Engineer: The target is a DUF4265 domain-containing protein from Xanthomonas, with this sequence: MTVKYAVVKVSFVCENGQIERMSGISLGEMSYKLDNSPFYFYGISFGDTFKVCENGGDLVFDGVIARSGHSTYRVRIPAGKGYDFFLEHWGSLQDLGCTYEGSDVGPQRLYAIDVPPNADIYRVYELLEQGEKSDVWVFEEGHYFSSD

The starting design is an 84-residue minibinder: SRGRGIFRRTMAEVRRILAAADLTEEERSFLLRRLAKRLARKLALYGIDETEAGLRLFERKAREIIEQARKQARAIVRERRARQ

The two are predicted to dock like this:
């Protein structure tokens, strides 16, 4: 039997009141698996399981249920730079197993970086710091997974 | 004040990281650098100068606090070894 997956959009209310809409894969009983790396919302990563509540026909994030082991970082490249510049500097993170989300359309120059559970996160963080020191990007941590 | 409260909580976290016996130097350094960057963000968010220059100043000060903590940890370990 093939399991049918429903992908829906879920609203995540950020600390500043802005809303980030992200994809969730239904697991039943108002629980979902996150199918995006967040750009703005803190405290959740790709593959984490979360619950929702309904508000006026919208599904709204209502807490994390289980961790996938992924972590989330974001980089913002300098004004006047584009997607090709990001790609020039991305390779070292890709070599460690990271993936990214972001686009060549949009003025934001922002990329969400997913760090899978088996990646060397100490090295990933070091590379993020080196990029920031070298003015390649600024970075922030969206969520750090600790096994402890 | 909010700034002092954030600072005190951060220093409490630093003390816990320094006291944890099961961390390698690499793990300890990583955790402390994360904490410094998170401190700078919180200070910027809660009423500290939001200009780029002000944010960089607070990040630098957070890193200084963490580096002082590392030096203290190294001195403590050296002193313990000299007594053994």

Where does it sit?

Analyst: Its second helix lies across a patch of target tyrosines, Y122, Y125 and Y144, bordered by the acidic E129, E132 and E141. None of these binders has been made or assayed, so every structure and outcome is computed.

Engineer: What does R33F do in helix 2?

Analyst: Predicted binding is weaker. The arginine lies against target E129 and forms a salt bridge with it. Phenylalanine cannot pair with that charge, which may be why the candidate has no reliable placement.

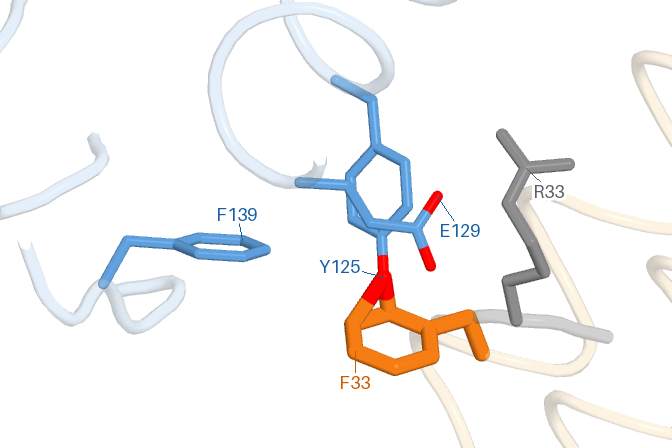
R33F, with the old side chain gray, the new one orange, and target Y125, E129 and F139 blue. Dashes in these pictures mark polar contacts in a single prediction; the text follows the consensus of the predictions, so the two can differ.

Engineer: And R33L?

Analyst: It also weakens predicted binding, leaving the pose uncertain. Leucine is less bulky than phenylalanine but equally uncharged, which points to the lost pairing with target E129.

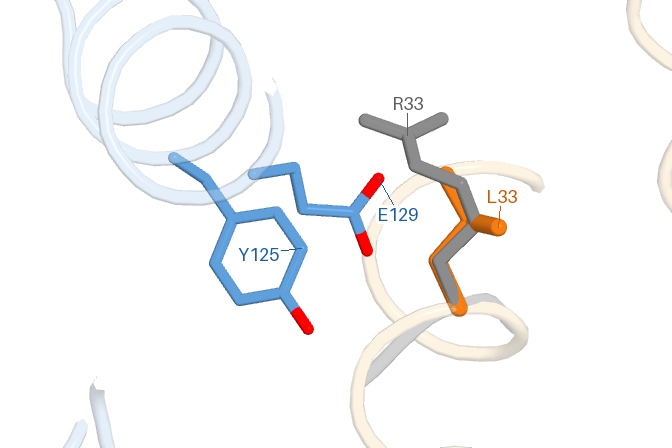
R33L beside target Y125 and E129.

Engineer: What about F30T, a turn earlier?

Analyst: Binding is predicted to be weaker. The binder's F30 nestles among target I121, Y122, Y125 and Y144. Small, polar threonine probably leaves that hydrophobic surface poorly covered, and no dependable pose emerges.

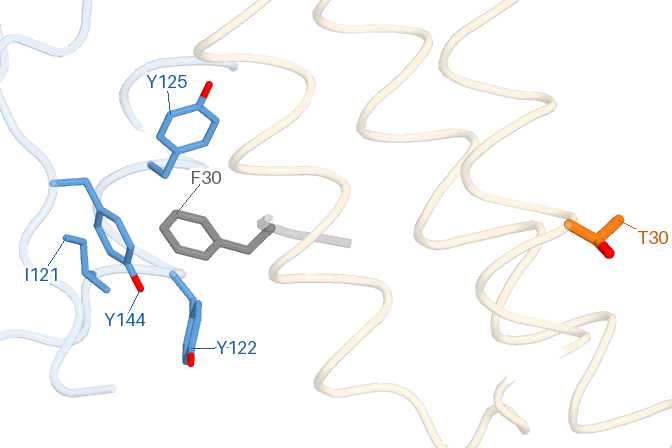
F30T overlaid on the earlier design's pose, with target I121, Y122, Y125 and Y144.

Engineer: How does E27R/K37L fare, both in helix 2?

Analyst: The pair gives weaker predicted binding and no clear docking. Binder E27 had rested against target Y122 and hydrogen-bonded to it. Binder K37 had formed a salt bridge with target E132, touched F139 and hydrogen-bonded to its backbone. Leucine cannot make those polar bonds, but either replacement could be responsible.

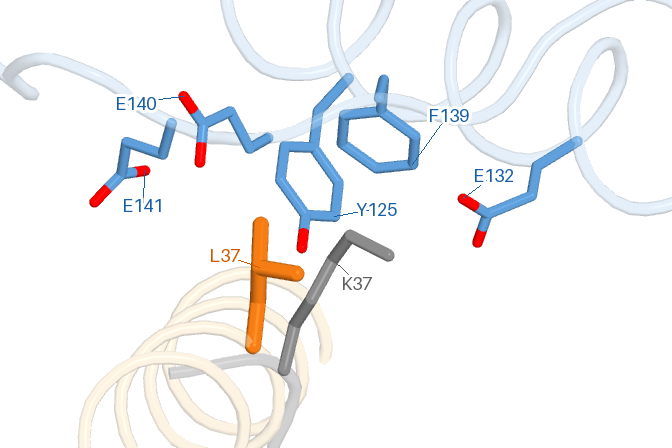
K37L with target Y125, E132, F139, E140 and E141.

Engineer: And E27R alone?

Analyst: Predicted binding is about the same. Arginine keeps the packing and hydrogen bond with target Y122 and adds a salt bridge to D148, without evident benefit. That suggests K37L was the costly half of the pair. E27R is not kept.

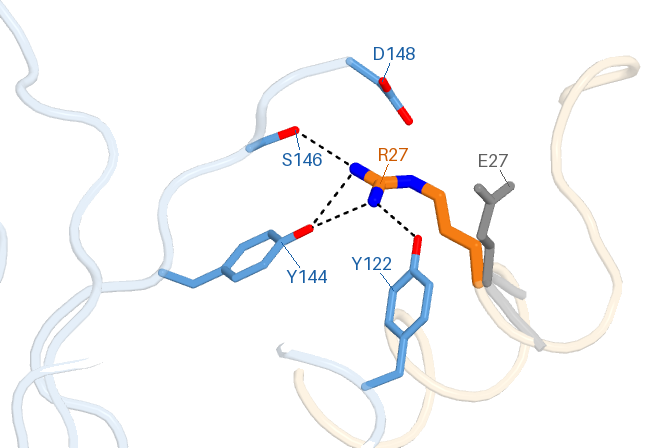
E27R with target Y122, Y144, S146 and D148.

Engineer: What happens with E26I/R34Y, on the same helix?

Analyst: Predicted binding weakens, and the binder cannot be placed with confidence. Its E26 had touched target Y122, while R34 lay against Y125, E141 and Y144, forming a salt bridge with E141. Losing that bridge is a plausible cause, though the replacements are not separated.

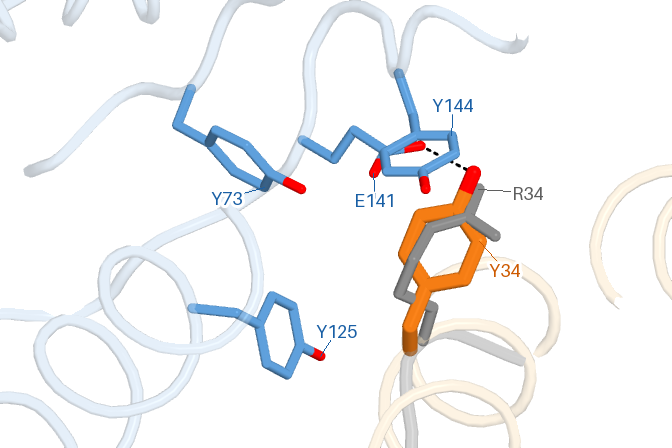
R34Y among target Y73, Y125, E141 and Y144.

Engineer: What about L31E, also in helix 2?

Analyst: It leaves predicted binding essentially unchanged. Leucine only grazes target Y144, whereas glutamate rests against it and makes a hydrogen bond. Meanwhile binder R41 trades target Y42 for a salt bridge with E140, and binder E26 loses touch with Y122. The gains and losses may cancel.

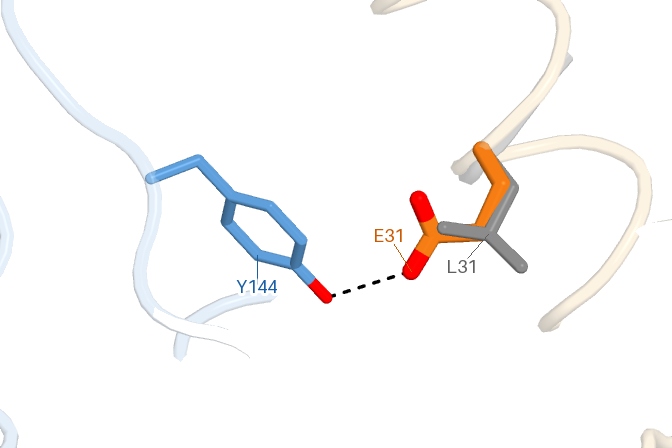
L31E next to target Y144.

Engineer: How does F30M do?

Analyst: This candidate is weaker in predicted binding, with an unresolved pose. Methionine is hydrophobic but flexible. Taken with threonine, it suggests that the target's tyrosine cluster prefers a broad, rigid ring.

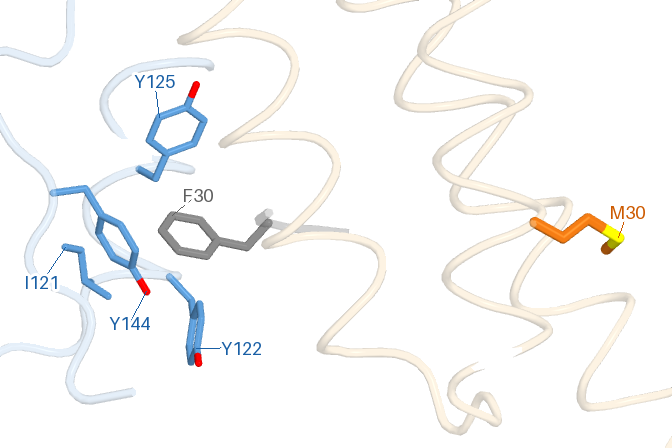
F30M superimposed on the earlier design's pose, with target I121, Y122, Y125 and Y144.

Engineer: And R33V?

Analyst: Predicted binding is again weaker, with no trustworthy pose. Valine suits helices poorly, but what it shares with phenylalanine and leucine is the lack of a charge for target E129, the likelier explanation.

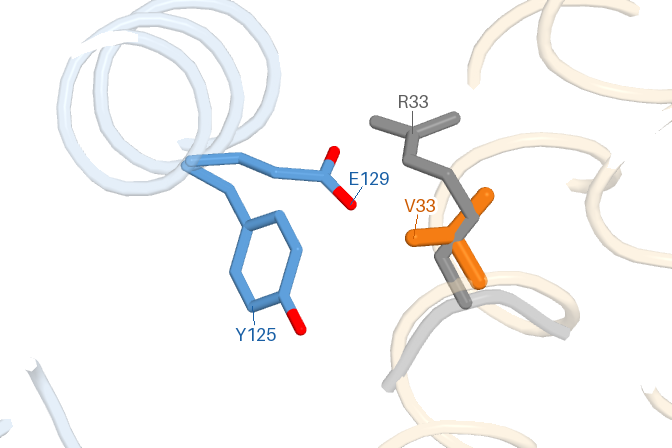
R33V near target Y125 and E129.

Engineer: What does E67A do in helix 3?

Analyst: Predicted binding hardly moves. Neither glutamate nor alanine makes lasting contact with the target here, so the charge seems dispensable.

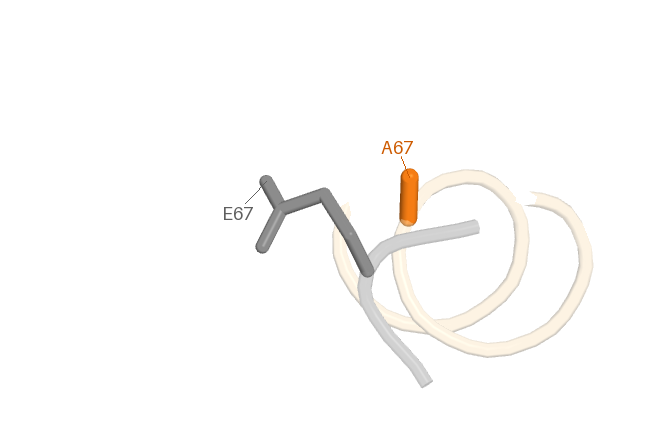
E67A, with the old binder laid onto the new pose and no target residue near enough to draw.

Engineer: Back in helix 2, what about K37Y?

Analyst: The prediction is weaker binding, and the placement is doubtful. Lysine's charged tip serves both target E132 and the backbone of F139. Tyrosine can donate a hydrogen bond but, like leucine, cannot supply the salt bridge, which probably matters.

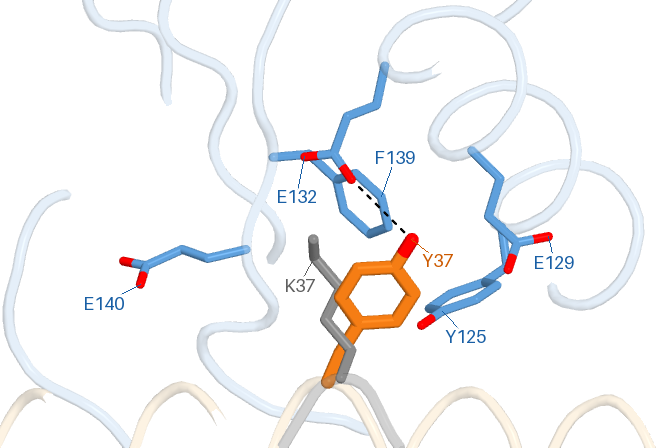
K37Y with target Y125, E129, E132, F139 and E140.

Engineer: And E27M/L45Y, toward opposite ends of that helix?

Analyst: Together they weaken predicted binding, and no convincing pose remains. Methionine gives up the hydrogen bond from binder E27 to target Y122, while tyrosine adds bulk where L45 only brushed target E15. Either could contribute. The starting sequence is still the best design so far.

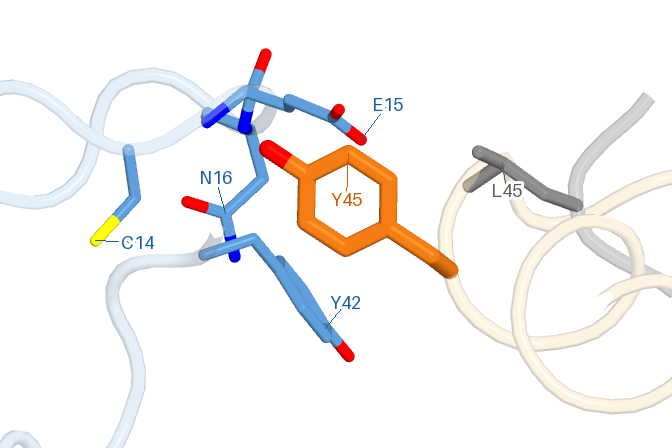
L45Y overlaid on the earlier design's pose, with target C14, E15, N16 and Y42.

Engineer: What does E26R do, early in helix 2?

Analyst: Predicted binding is stronger. Arginine keeps the contact with target Y122 and adds a salt bridge to D120, while binder R41 gains a hydrogen bond to target Y42. A positive charge likely suits this acidic edge better than a negative one. This becomes the best design so far.

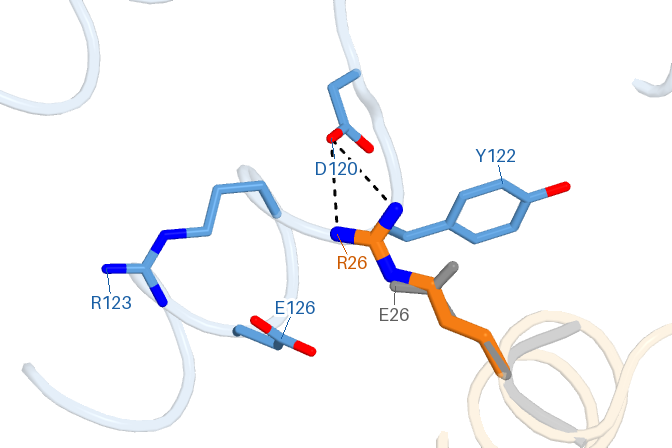
E26R with target D120, Y122, R123 and E126.

Engineer: On that background, what about R8E/R70E, in helices 1 and 3?

Analyst: There is no appreciable change in predicted binding. Neither position steadily engages the target before or after the charge reversals. Binder E27 loses its hydrogen bond to target Y122, apparently at little cost. The pair is not kept.

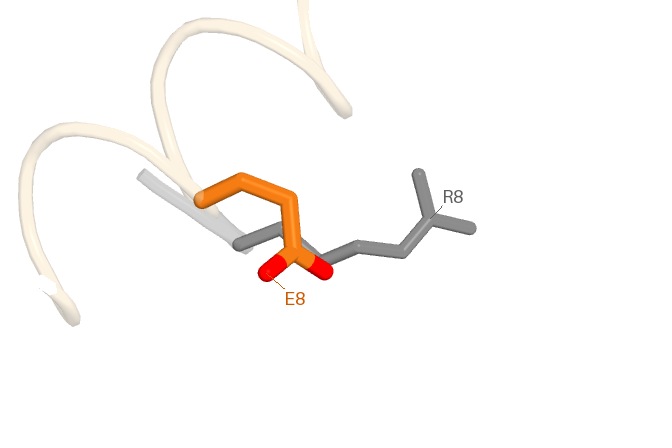
R8E, with no target residue close enough to show.

Engineer: And L32V/R83Q, in helices 2 and 3?

Analyst: Predicted binding is much stronger. Neither position has a persistent target contact before or after, but the pose shifts. Binder R38 gains a salt bridge with target E141, and in helix 3, Q72 meets target Y144 and R74 pairs with target D148. Binder E27 loses its hydrogen bond to Y122, and L31 its contact with Y144. The added helix 3 contacts may account for the gain, but nothing in the contacts explains the shift or shows which replacement causes it. Both join E26R in the best design so far.

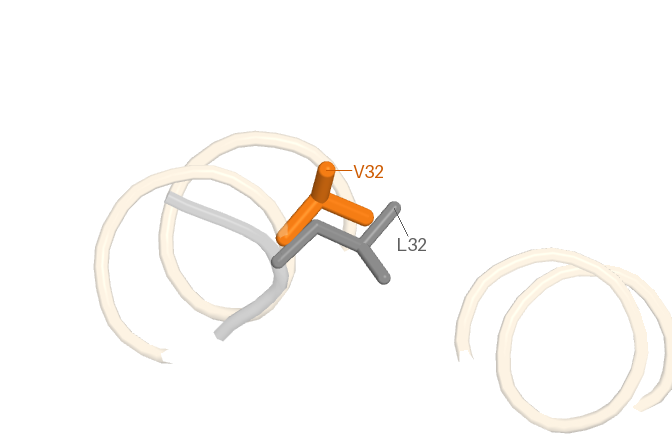
L32V, with no target residue within drawing range.

Engineer: From there, what does R38V/Q72N do, in the same two helices?

Analyst: Predicted binding stays about level, so the pair is left out. Valine touches target E141 without the salt bridge, while asparagine keeps the contact with Y144 and hydrogen-bonds to S146. Binder Y46 and K61 gain polar bonds to target E15, and R78 bonds to the backbone of target D148, but R74 and A75 let go of that residue. These exchanges seem to balance.

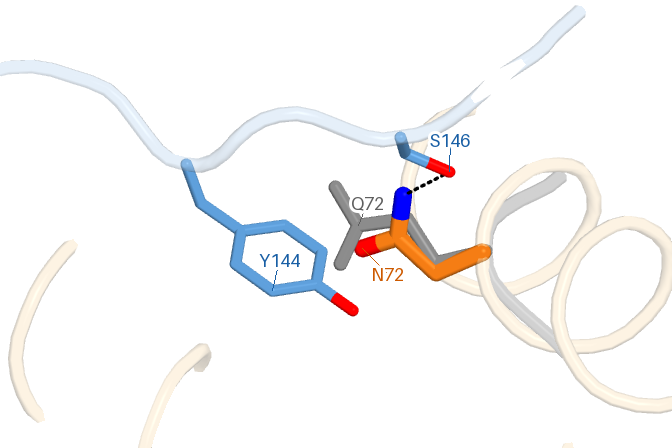
Q72N beside target Y144 and S146.

Engineer: Which design is best overall?

Analyst: The one carrying E26R/L32V/R83Q, which has a confidently modelled interface and far stronger predicted binding than the start: SRGRGIFRRTMAEVRRILAAADLTERERSFLVRRLAKRLARKLALYGIDETEAGLRLFERKAREIIEQARKQARAIVRERRAQQ

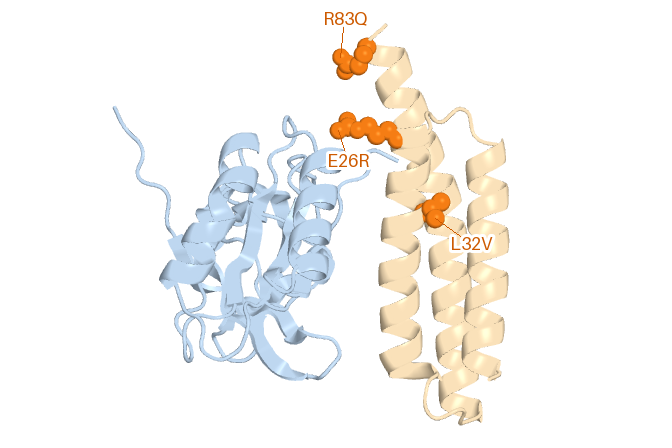
The whole final complex, with the target pale blue, the binder pale orange, and the E26R/L32V/R83Q side chains as orange spheres.

Engineer: So what does this target want from a binder?

Analyst: The predictions favor a helix with an aromatic anchor surrounded by long, positive side chains. Binder F30 sits among target I121, Y122, Y125 and Y144. Around it, binder R26 pairs with target D120, R33 with E129, and K37 with E132. Binder R34 and R38 pair with target E141, and R41 with E140, though their individual worth is not isolated.

The favored pose also brings helix 3 against target Y144, S147 and D148, and it comes with V32 and Q83 together, so positions outside the interface deserve attention. Binder position 27 tolerates arginine and 31 tolerates glutamate, but their extra polar contacts bring no predicted gain. The replacements to avoid are those that remove the ring at 30 or put an uncharged side chain at 33 or 37.